Q: The target is the DUF3795 domain-containing protein from Candidatus Cloacimonas sp., and the binder is a nanobody, numbered sequentially along its chain. All structures and binding outcomes here come from computation; none was measured.
Target sequence: MKKLISACGIDCSKCEAYIATINDDNDLRQKVAVEWSKRYQHQMSHAEINCNACQSEGIKFSWCAKCPIRACATAKGYRTCAECSDLPCDTNKFLYEVAPEALANLKELM
Starting binder sequence: QVQLVESGGGLVQAGDSLRVSCAGSGFFDDLLYTGWFRQAPGKEREFVASINIFGGTTYADSVRGRFTISRDNAESMMYLQMNSLKPEDTAVYYCAATWYPIYDPSREKYYQYWGQGTQVTVSS

Backbone model:
């Protein structure tokens, strides 16, 4: 699947919630709901597992809908932080310490 | 931007209870995880407890059953209720928070916002 780079550089095409949404795959939604319920210690149903990816129209999963990095890029008129001269900044730099592939993805867009 | 300010630390005796508070600003209410870490003199900072945006909690084994973490999003506050305090609970307690969704909440490297800390001292 072609990369789908979010505002922060994470590849949404690898996210199982996105994959389940675009394929309308309820078996995968159920798998994700079980795994994320355990990981986040909160009972989720498969019906909650919906995400159309960071930079598309439509539903975004819970915390993605409220992402401060996407909000910042959108307010500045950017599709991704690759367009921002301040990259990496105080808002996003911690992400690149824990997920360096996200910064690499942004650099490929530059 | 998010700023975190702890309060409520103090000197108590073993067996006492104490509640520490964390006031958050900015987009604090939208953060996926908030939690408490602590650092005793001469030791590494260690995880105490976390609560996520769904209300799910995680506790270090040393505090489970004695400490309770909670959030009040209407007031942009997070609390740590500490019961049955022991001298080994003496430490500076730090409020921490992050929006990052996929990580172990006990690992301090995943937390991007930190308060200045509040001192808790438990005398024997």
């Amino acid at each position: 699947m072609k990369k789908l780079i979010s505002a922060c550089g994470i590849d949404c095409s690898k996210c199982e919630a996105y994959i389940a949404t675009i394929n309308d795959d309820n078996d995968l939604r159920q798998k994700v709901a079980v795994e994320w319920s355990k990981r986040y210690q909160h009972q989720m149903s498969h019906a909650e597992i919906n995400c159309n990816a960071c930079q598309s129209e439509g539903i975004k999963f819970s915390w993605c809908a409220k992402c401060p990095i996407r909000a910042c890029a959108t307010a500045k008129g950017y599709r991704t932080c690759a367009e921002c001269s301040d990259l990496p900044c105080d808002t996003n730099k911690f992400l690149y310490e824990v997920a360096p592939e996200a910064l690499a993805n942004l650099k490929e867009l530059m | 931007q998010v700023q975190l300010v702890e309060s409520g630390g103090g000197l108590v005796q073993a067996g006492d209870s104490l509640r520490v508070s964390c006031a958050g600003s900015g987009f604090f209410d939208d953060l996926l995880y908030t939690g408490w870490f602590r650092q005793a003199p001469g030791k590494e900072r260690e995880f105490v407890a976390s609560i996520n945006i769904f209300g799910g909690t995680t506790y270090a084994d040393s505090v489970r059953g004695r400490f309770t973490i909670s959030r009040d999003n209407a007031e942009s506050m997070m609390y740590l209720q500490m019961n049955s305090l022991k001298p080994e609970d003496t430490a500076v307690y730090y409020c921490a928070a992050t929006w990052y969704p996929i990580y172990d909440p006990s690992r301090e490297k995943y937390y991007q916002y930190w308060g200045q800390g509040t001192q808790v001292t438990v005398s024997s």
Explain what Y100M does to the binding of the nanobody. Y100 sits in CDR3 and packs against the target's F94, L95 and V98.

A: It is predicted to impair binding, so the starting design remains the running best. M100 still rests on the target's F94 and L95 but no longer reaches V98. Methionine is greasy but not aromatic, so the likely cost is the tyrosine ring and its broader contact with this hydrophobic patch.

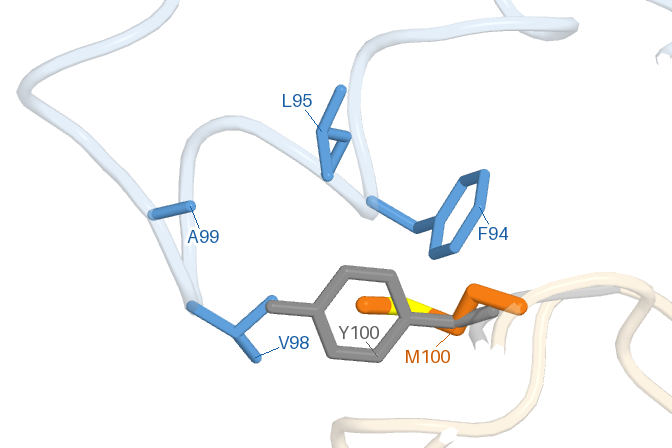
Close-up of Y100M, with the old side chain gray, the new one orange and the target's F94, L95, V98 and A99 blue. The close-ups each come from a single predicted structure, whose polar contacts are dashed; the text goes by what most predictions agree on, which may be fewer bonds.

Q: Claim: the Q112A mutant is a better binder than the running best. Agree or disagree? Q112, late in CDR3, uses its side chain to hydrogen-bond the backbone of the target's T91, and it also packs on F94.

A: Agree; it is predicted to bind far better, and Q112A is carried forward. The hydrogen bond to T91 goes, while A112 keeps touching F94. Nearby, W99 now meets the target's C8, Y100 meets I10 and Y113 meets T91, although W99 gives up C67, Y100 gives up V98 and T58 loses its hydrogen bond to Q41. Perhaps the smaller side chain lets its aromatic neighbors settle more closely, which would outweigh the lost polar contact.

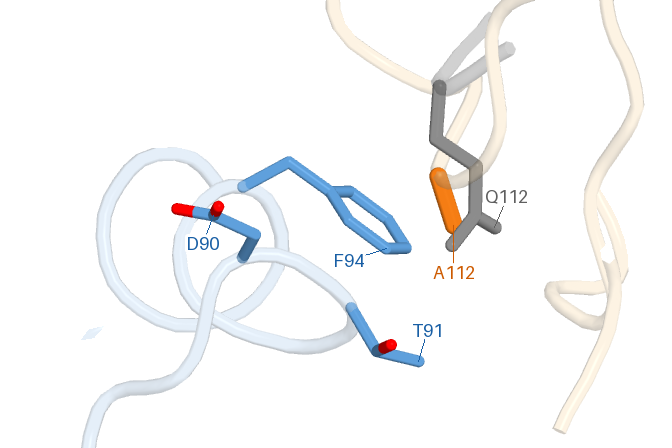
Close-up of Q112A beside the target's D90, T91 and F94.

Q: Would you please tell me where the F54S+G56S+P101L+Y113N mutant stands relative to the running best in terms of binding the target? In CDR2, F54 packs on the target's Y40, H42, M44 and W63, and G56 only brushes Y40 and Q41. In CDR3, P101 packs on W63 and Y113 on T91.

A: Far behind it, by prediction, so none of the four is kept. The model no longer places the binder confidently, which leaves no new contacts to compare. Swapping the large aromatic F54 for a small polar serine probably hurts, but the edits came together and the blame can't be divided.

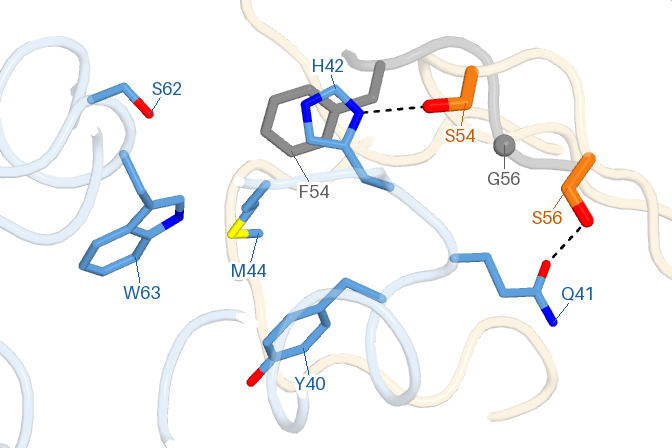
Close-up of F54S and G56S near the target's Y40, Q41, H42, M44, S62 and W63.

Q: I was wondering whether you might tell me if D30S+T57I+T58D+I102P makes this a weaker binder of the target. D30 in CDR1 packs on the target's K66. In CDR2, T57 hydrogen-bonds Q41 through its backbone and T58 grazes Q41. I102 in CDR3 lightly touches R39 and Y40.

A: Not weaker; it is predicted to be stronger, and all four edits are carried forward. S30 still packs on the target's K66 and adds a side-chain hydrogen bond to that residue's backbone. P102 makes a backbone hydrogen bond to R39, I57 keeps the one to Q41, and D58 stays at the fringe. L32 now also packs on Y40, I53 on W63 and W99 on N92, while Y103 no longer packs on R39. The added polar contacts may help, but nothing here separates one edit's share from another's.

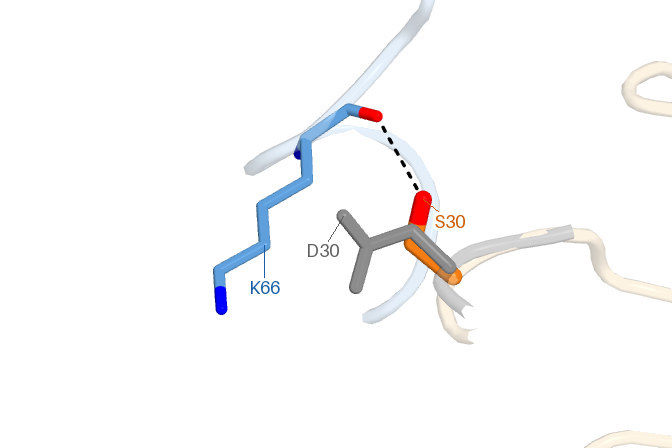
Close-up of D30S beside the target's K66.

Q: Would L31N disrupt binding to the target? L31 is in CDR1, where it packs on the target's P68.

A: Yes, binding is predicted to be badly disrupted, and L31 stays. The model finds no placement it trusts for this mutant. The likely reason is polarity: asparagine puts a polar amide where a greasy side chain had been resting against a proline.

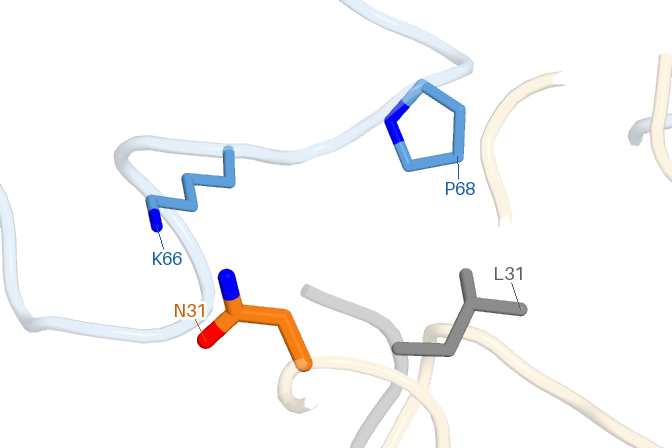
Close-up of L31N near the target's K66 and P68.

Q: Explain what L32T+D58G+W99Y+Y100F does to the binding of the nanobody. L32 in CDR1 packs on the target's Y40 and W63, and D58 in CDR2 grazes Q41. In CDR3, W99 covers C8, P68, I69, N92, F94 and L95 and hydrogen-bonds the backbone of T91 through its side chain, while Y100 packs on I10, F94 and L95.

A: It is predicted to impair binding severely, so the running best is unchanged. T32 keeps the target's W63 but loses Y40, and G58 still only grazes Q41. Y99 holds on to P68, I69 and L95, with side-chain hydrogen bonds to the backbones of T91 and L95, but it misses C8, N92 and F94. F100 is left with L95 alone. Less hydrophobic coverage is a fair inference for the drop, shared among edits that can't be told apart.

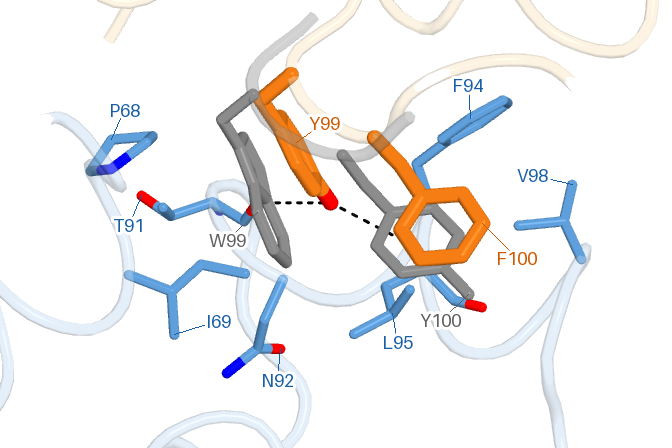
Close-up of W99Y and Y100F near the target's P68, I69, T91, N92, F94, L95 and V98.

Q: Claim: the G56F mutant is a better binder than the running best. Agree or disagree? G56 in CDR2 has only a faint contact with the target's Y40 and Q41.

A: Disagree; it is predicted to bind far worse, and G56 stays. The modelled complex loses its confident arrangement. Size is the probable trouble: glycine has no side chain, and a bulky phenyl ring may not fit so close to the target here.

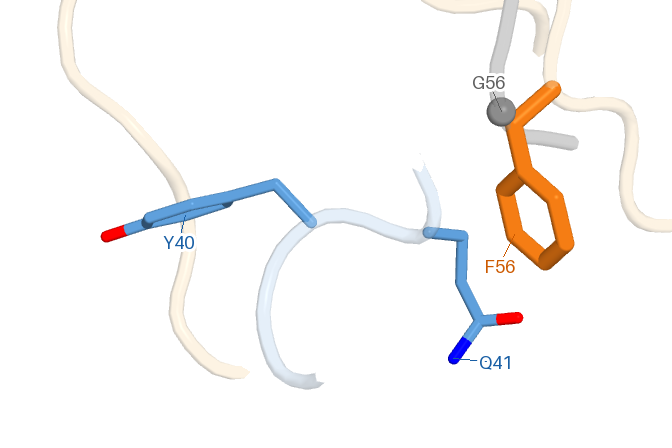
Close-up of G56F beside the target's Y40 and Q41.

Q: Would you please tell me where the P101W mutant stands relative to the running best in terms of binding the target? P101 in CDR3 packs on the target's W63 and makes a backbone hydrogen bond to R39.

A: Well behind it, according to the predictions, so P101 is retained. W101 packs on both Y40 and W63 of the target, yet the hydrogen bond to R39 is gone. In CDR1, S30 loses K66 altogether and L32 loses Y40. The large indole probably pushes neighboring contacts aside, so its own extra packing doesn't pay.

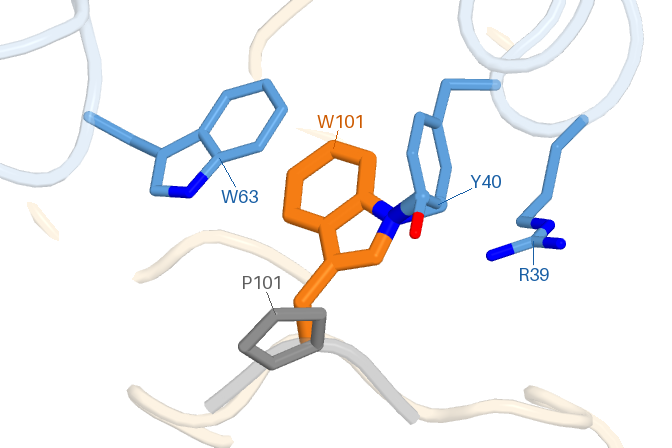
Close-up of P101W near the target's R39, Y40 and W63.

Q: I was wondering whether you might tell me if F28Y+L31F+I57T+A112Q makes this a weaker binder of the target. In CDR1, F28 has no steady contact with the target and L31 packs on P68. I57 in CDR2 hydrogen-bonds Q41 through its backbone, and A112 in CDR3 packs on F94.

A: Yes, a much weaker binder by prediction, and none of the four is adopted. F31 loses the target's P68, while Y28 still touches nothing steadily. T57 keeps its backbone hydrogen bond and Q112 still packs on F94. Y100 gains V98, but F27 drops A71, S30 drops K66 and L32 drops Y40. The larger ring at position 31 may fit P68 less well than leucine does, though the grouping leaves the cause open.

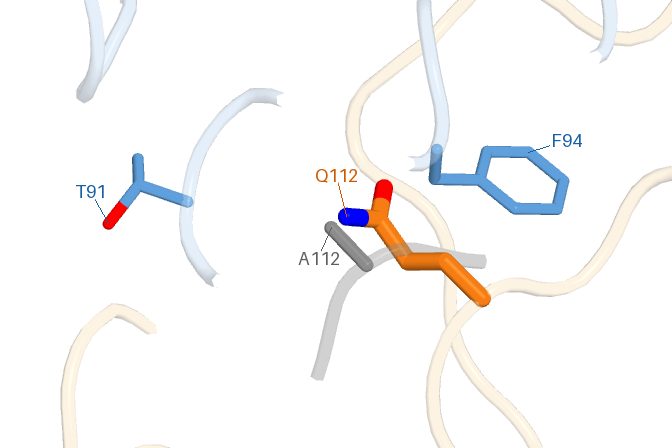
Close-up of A112Q near the target's T91 and F94.

Q: Would Y110M disrupt binding to the target? Y110, toward the end of CDR3, packs on the target's V98.

A: No, predicted binding looks undisturbed. It is about level, so the edit is not carried forward. M110 still packs on V98, although P101 loses its backbone hydrogen bond to the target's R39. Methionine is also hydrophobic, which probably suffices for this contact with a valine.

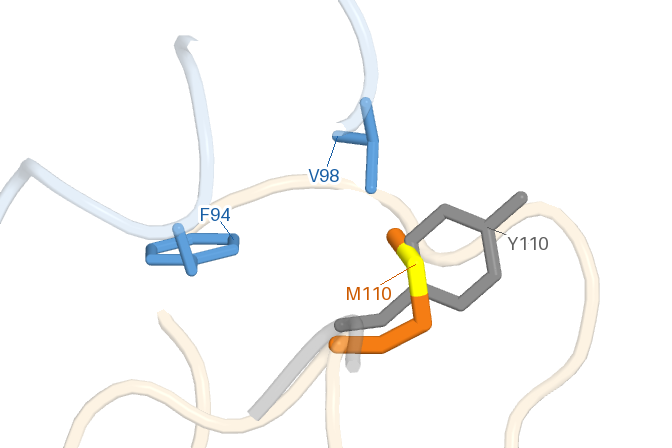
Close-up of Y110M beside the target's F94 and V98.

Q: Explain what L32T+F54N+P102W+K109L does to the binding of the nanobody. L32 in CDR1 packs on the target's Y40 and W63. F54 in CDR2 packs on Y40, H42, M44 and W63. In CDR3, P102 makes a backbone hydrogen bond to R39 and K109 packs on V98.

A: It is predicted to impair binding heavily, and the running best stands. No reliable placement survives in the model, so the new side chains can't be assigned contacts. Replacing the hydrophobic F54 with polar asparagine is a plausible contributor, but the other edits could matter as much.

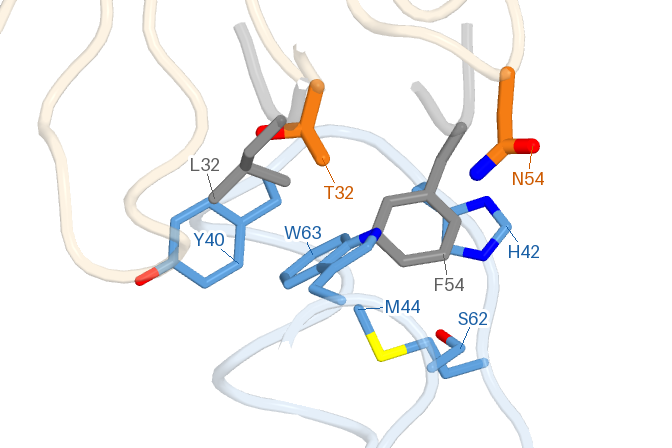
Close-up of F54N and L32T near the target's Y40, H42, M44, S62 and W63.

Q: Claim: the F27Y mutant is a better binder than the running best. Agree or disagree? F27, at the start of CDR1, packs on the target's P68 and A71.

A: Disagree; the two are predicted to be about equal, and F27 is kept. Y27 packs on the same P68 and A71. Tyrosine preserves the aromatic ring, and its added hydroxyl gains no new contact, which fits a neutral result.

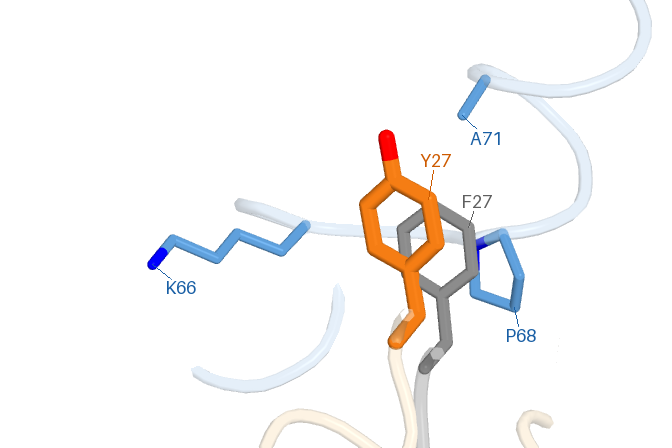
Close-up of F27Y near the target's K66, P68 and A71.

Q: Would you please tell me where the Y103E mutant stands relative to the running best in terms of binding the target? Y103 in CDR3 makes only marginal contact with the target's R39.

A: Ahead of it, by prediction, and Y103E is carried forward. E103 is still only marginally in contact with R39. Around it, W99 gains I10 and a backbone hydrogen bond to the target's W63, and Y100 regains V98. In exchange, W99 loses N92 and its side-chain hydrogen bond to the T91 backbone, and I53 loses W63. A negative charge near a positive arginine is a sensible explanation, though the slight direct contact makes it tentative.

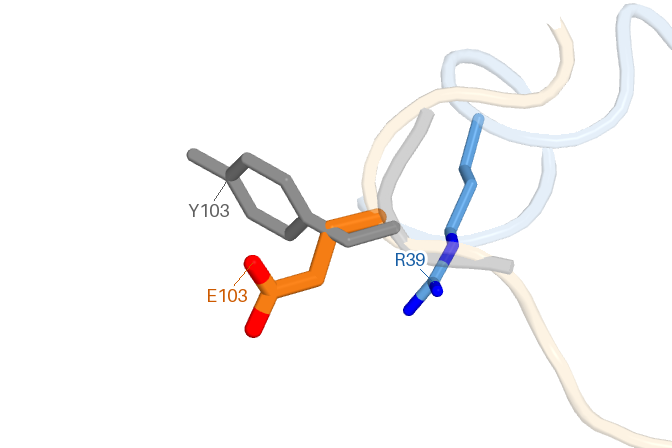
Close-up of Y103E beside the target's R39.

Q: I was wondering whether you might tell me if T98P makes this a weaker binder of the target. T98, at the start of CDR3, has only a slight contact with the target's F94.

A: Yes, far weaker by prediction, so T98 remains. The model loses any confident placement. So small a contact doesn't explain so large a drop; proline's stiffness may disturb the loop that carries W99 and Y100, but that is a guess.

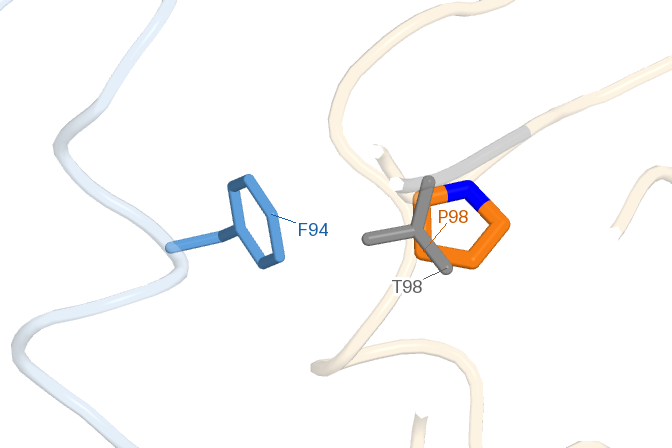
Close-up of T98P beside the target's F94.

Q: Would L32G disrupt binding to the target? L32 in CDR1 packs on the target's Y40 and W63.

A: Yes, binding is predicted to be disrupted, and L32 is kept. G32 barely grazes W63 and misses Y40. I53 picks up W63, and W99 recovers N92 and the side-chain hydrogen bond to the T91 backbone, but W99 loses I10 and its backbone hydrogen bond to W63, and Y100 loses V98. Removing the hydrophobic side chain most likely leaves a gap between those two target aromatics.

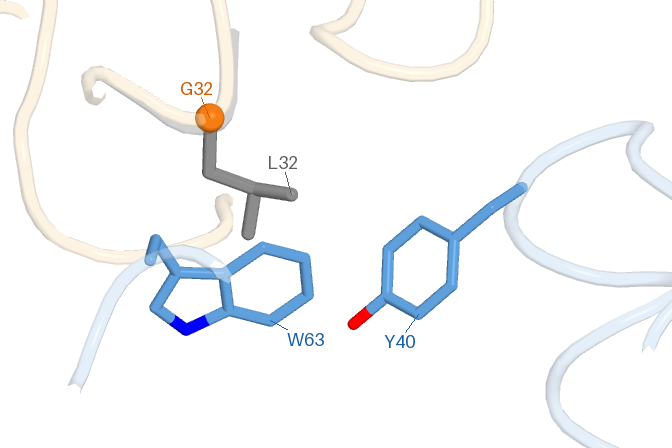
Close-up of L32G near the target's Y40 and W63.

Q: Explain what Y113G does to the binding of the nanobody. Y113, at the end of CDR3, packs on the target's T91.

A: It is predicted to impair binding, so Y113 stays. G113 has no steady contact with the target. W99 takes up T91 instead, by packing and by a side-chain hydrogen bond to its backbone, but F27 loses K66, L31 loses P68 and F54 loses F61. Losing the whole tyrosine side chain probably costs more than W99 recovers.

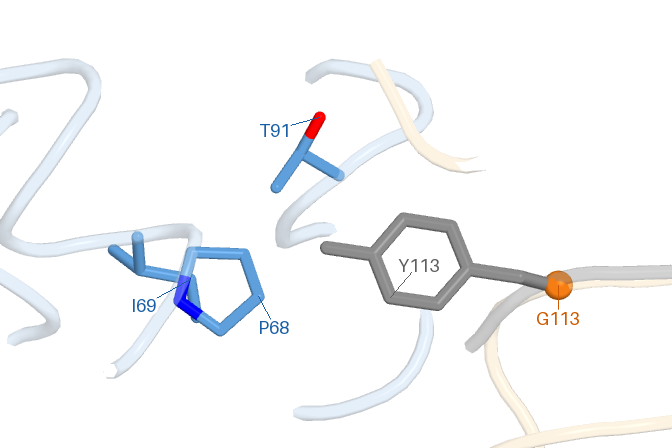
Close-up of Y113G near the target's P68, I69 and T91.

Q: Claim: the W99V+P101V+P102Y+Y111V mutant is a better binder than the running best. Agree or disagree? All four sit in CDR3. W99 packs on the target's C8, I10, P68, I69, F94 and L95 and hydrogen-bonds W63 through its backbone. P101 packs on W63, P101 and P102 each make a backbone hydrogen bond to R39, and Y111 grazes F94.

A: Disagree; it is predicted to bind far worse, and nothing is carried forward. V99 keeps only the target's P68, I69 and F94, and V101 touches nothing steadily. Y102 turns to I10 and A99, while V111 still grazes F94. In CDR1, F27 trades K66 and A71 for T91, and S30 trades K66 for P68; in CDR2, I53 gains W63. Valine is much smaller than tryptophan, so lost coverage is a likely factor, but the edits can't be separated.

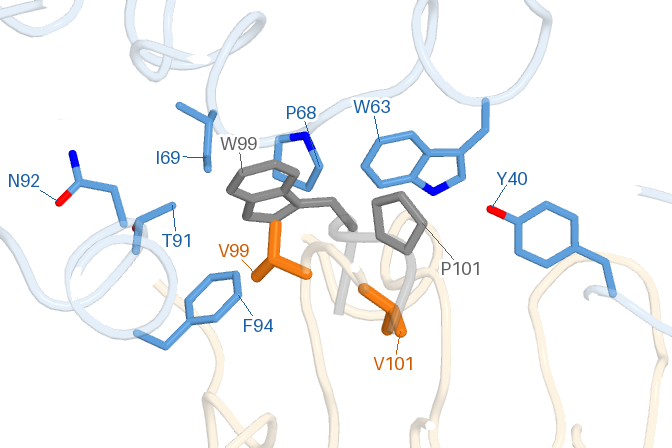
Close-up of W99V and P101V near the target's Y40, W63, P68, I69, T91, N92 and F94.

Q: Would you please tell me where the S30R mutant stands relative to the running best in terms of binding the target? S30 in CDR1 packs on the target's K66.

A: Far behind it, by prediction, and S30 is kept. R30 still packs on K66, but F27 loses K66, L31 loses P68 and L32 loses Y40. D58 gains a hydrogen bond to Q41, and W99 regains N92 and its side-chain hydrogen bond to the T91 backbone, without making up the difference. Setting a positive arginine against a positive lysine is the probable problem.

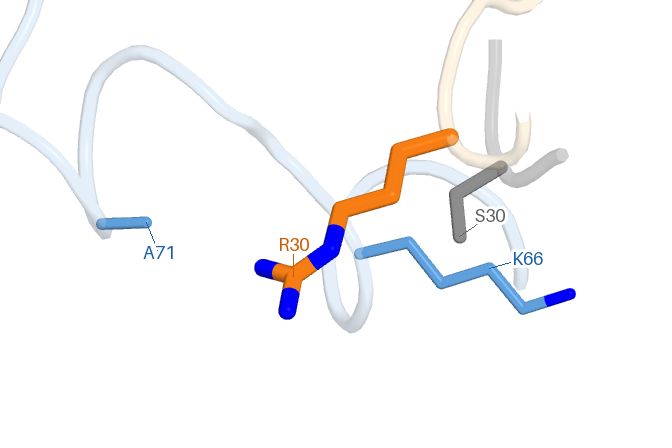
Close-up of S30R near the target's K66 and A71.

Q: Which design is the overall best, then?

A: The one carrying Q112A, D30S+T57I+T58D+I102P and Y103E. It is predicted to bind far better than the starting design, with a confidently modelled interface.
Final binder sequence: QVQLVESGGGLVQAGDSLRVSCAGSGFFDSLLYTGWFRQAPGKEREFVASINIFGGIDYADSVRGRFTISRDNAESMMYLQMNSLKPEDTAVYYCAATWYPPEDPSREKYYAYWGQGTQVTVSS

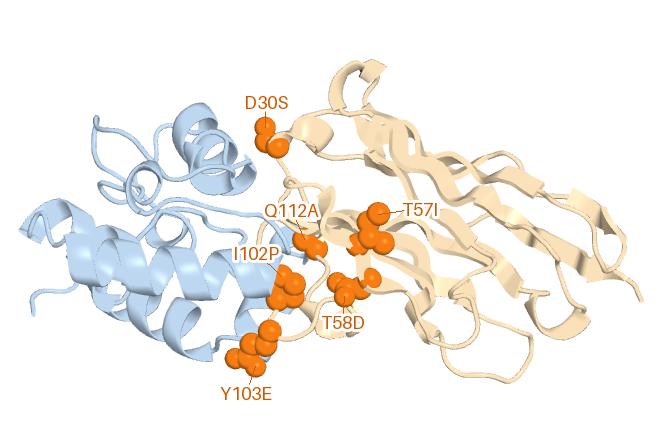
The whole final complex, with the target pale blue, the binder pale orange, and the side chains that differ from the start as orange spheres.

Q: What does this target want from a binder?

A: The predictions favor hydrophobic and aromatic side chains over a largely greasy surface. In CDR3, W99 and Y100 cover the target's I10, F94 and L95, with W99 also reaching C8, P68 and I69. Y100M alone weakens the prediction; smaller replacements for W99 appear only in losing groups, so its importance is likely rather than isolated. Y113 should keep its side chain on T91, while position 112 favors small alanine over glutamine.

In CDR1, leucine suits positions 31 and 32, against P68 and against Y40 and W63. Position 27 accepts phenylalanine or tyrosine, and position 110 tolerates tyrosine or methionine. F54 in CDR2 fills a pocket of contacts around Y40, H42, M44 and W63; its polar replacements fared badly, though always in company. Y33 packs on Y40, and N52 hydrogen-bonds that residue's backbone, but neither was varied.

Charge matters at the edges. Near K66, avoid arginine at position 30; serine is favored there, though it arrived with other edits. Near R39, glutamate at 103 is favored. Finally, avoid bulk at G56 and P101, and avoid proline at T98, even though G56 and T98 scarcely touch the target themselves.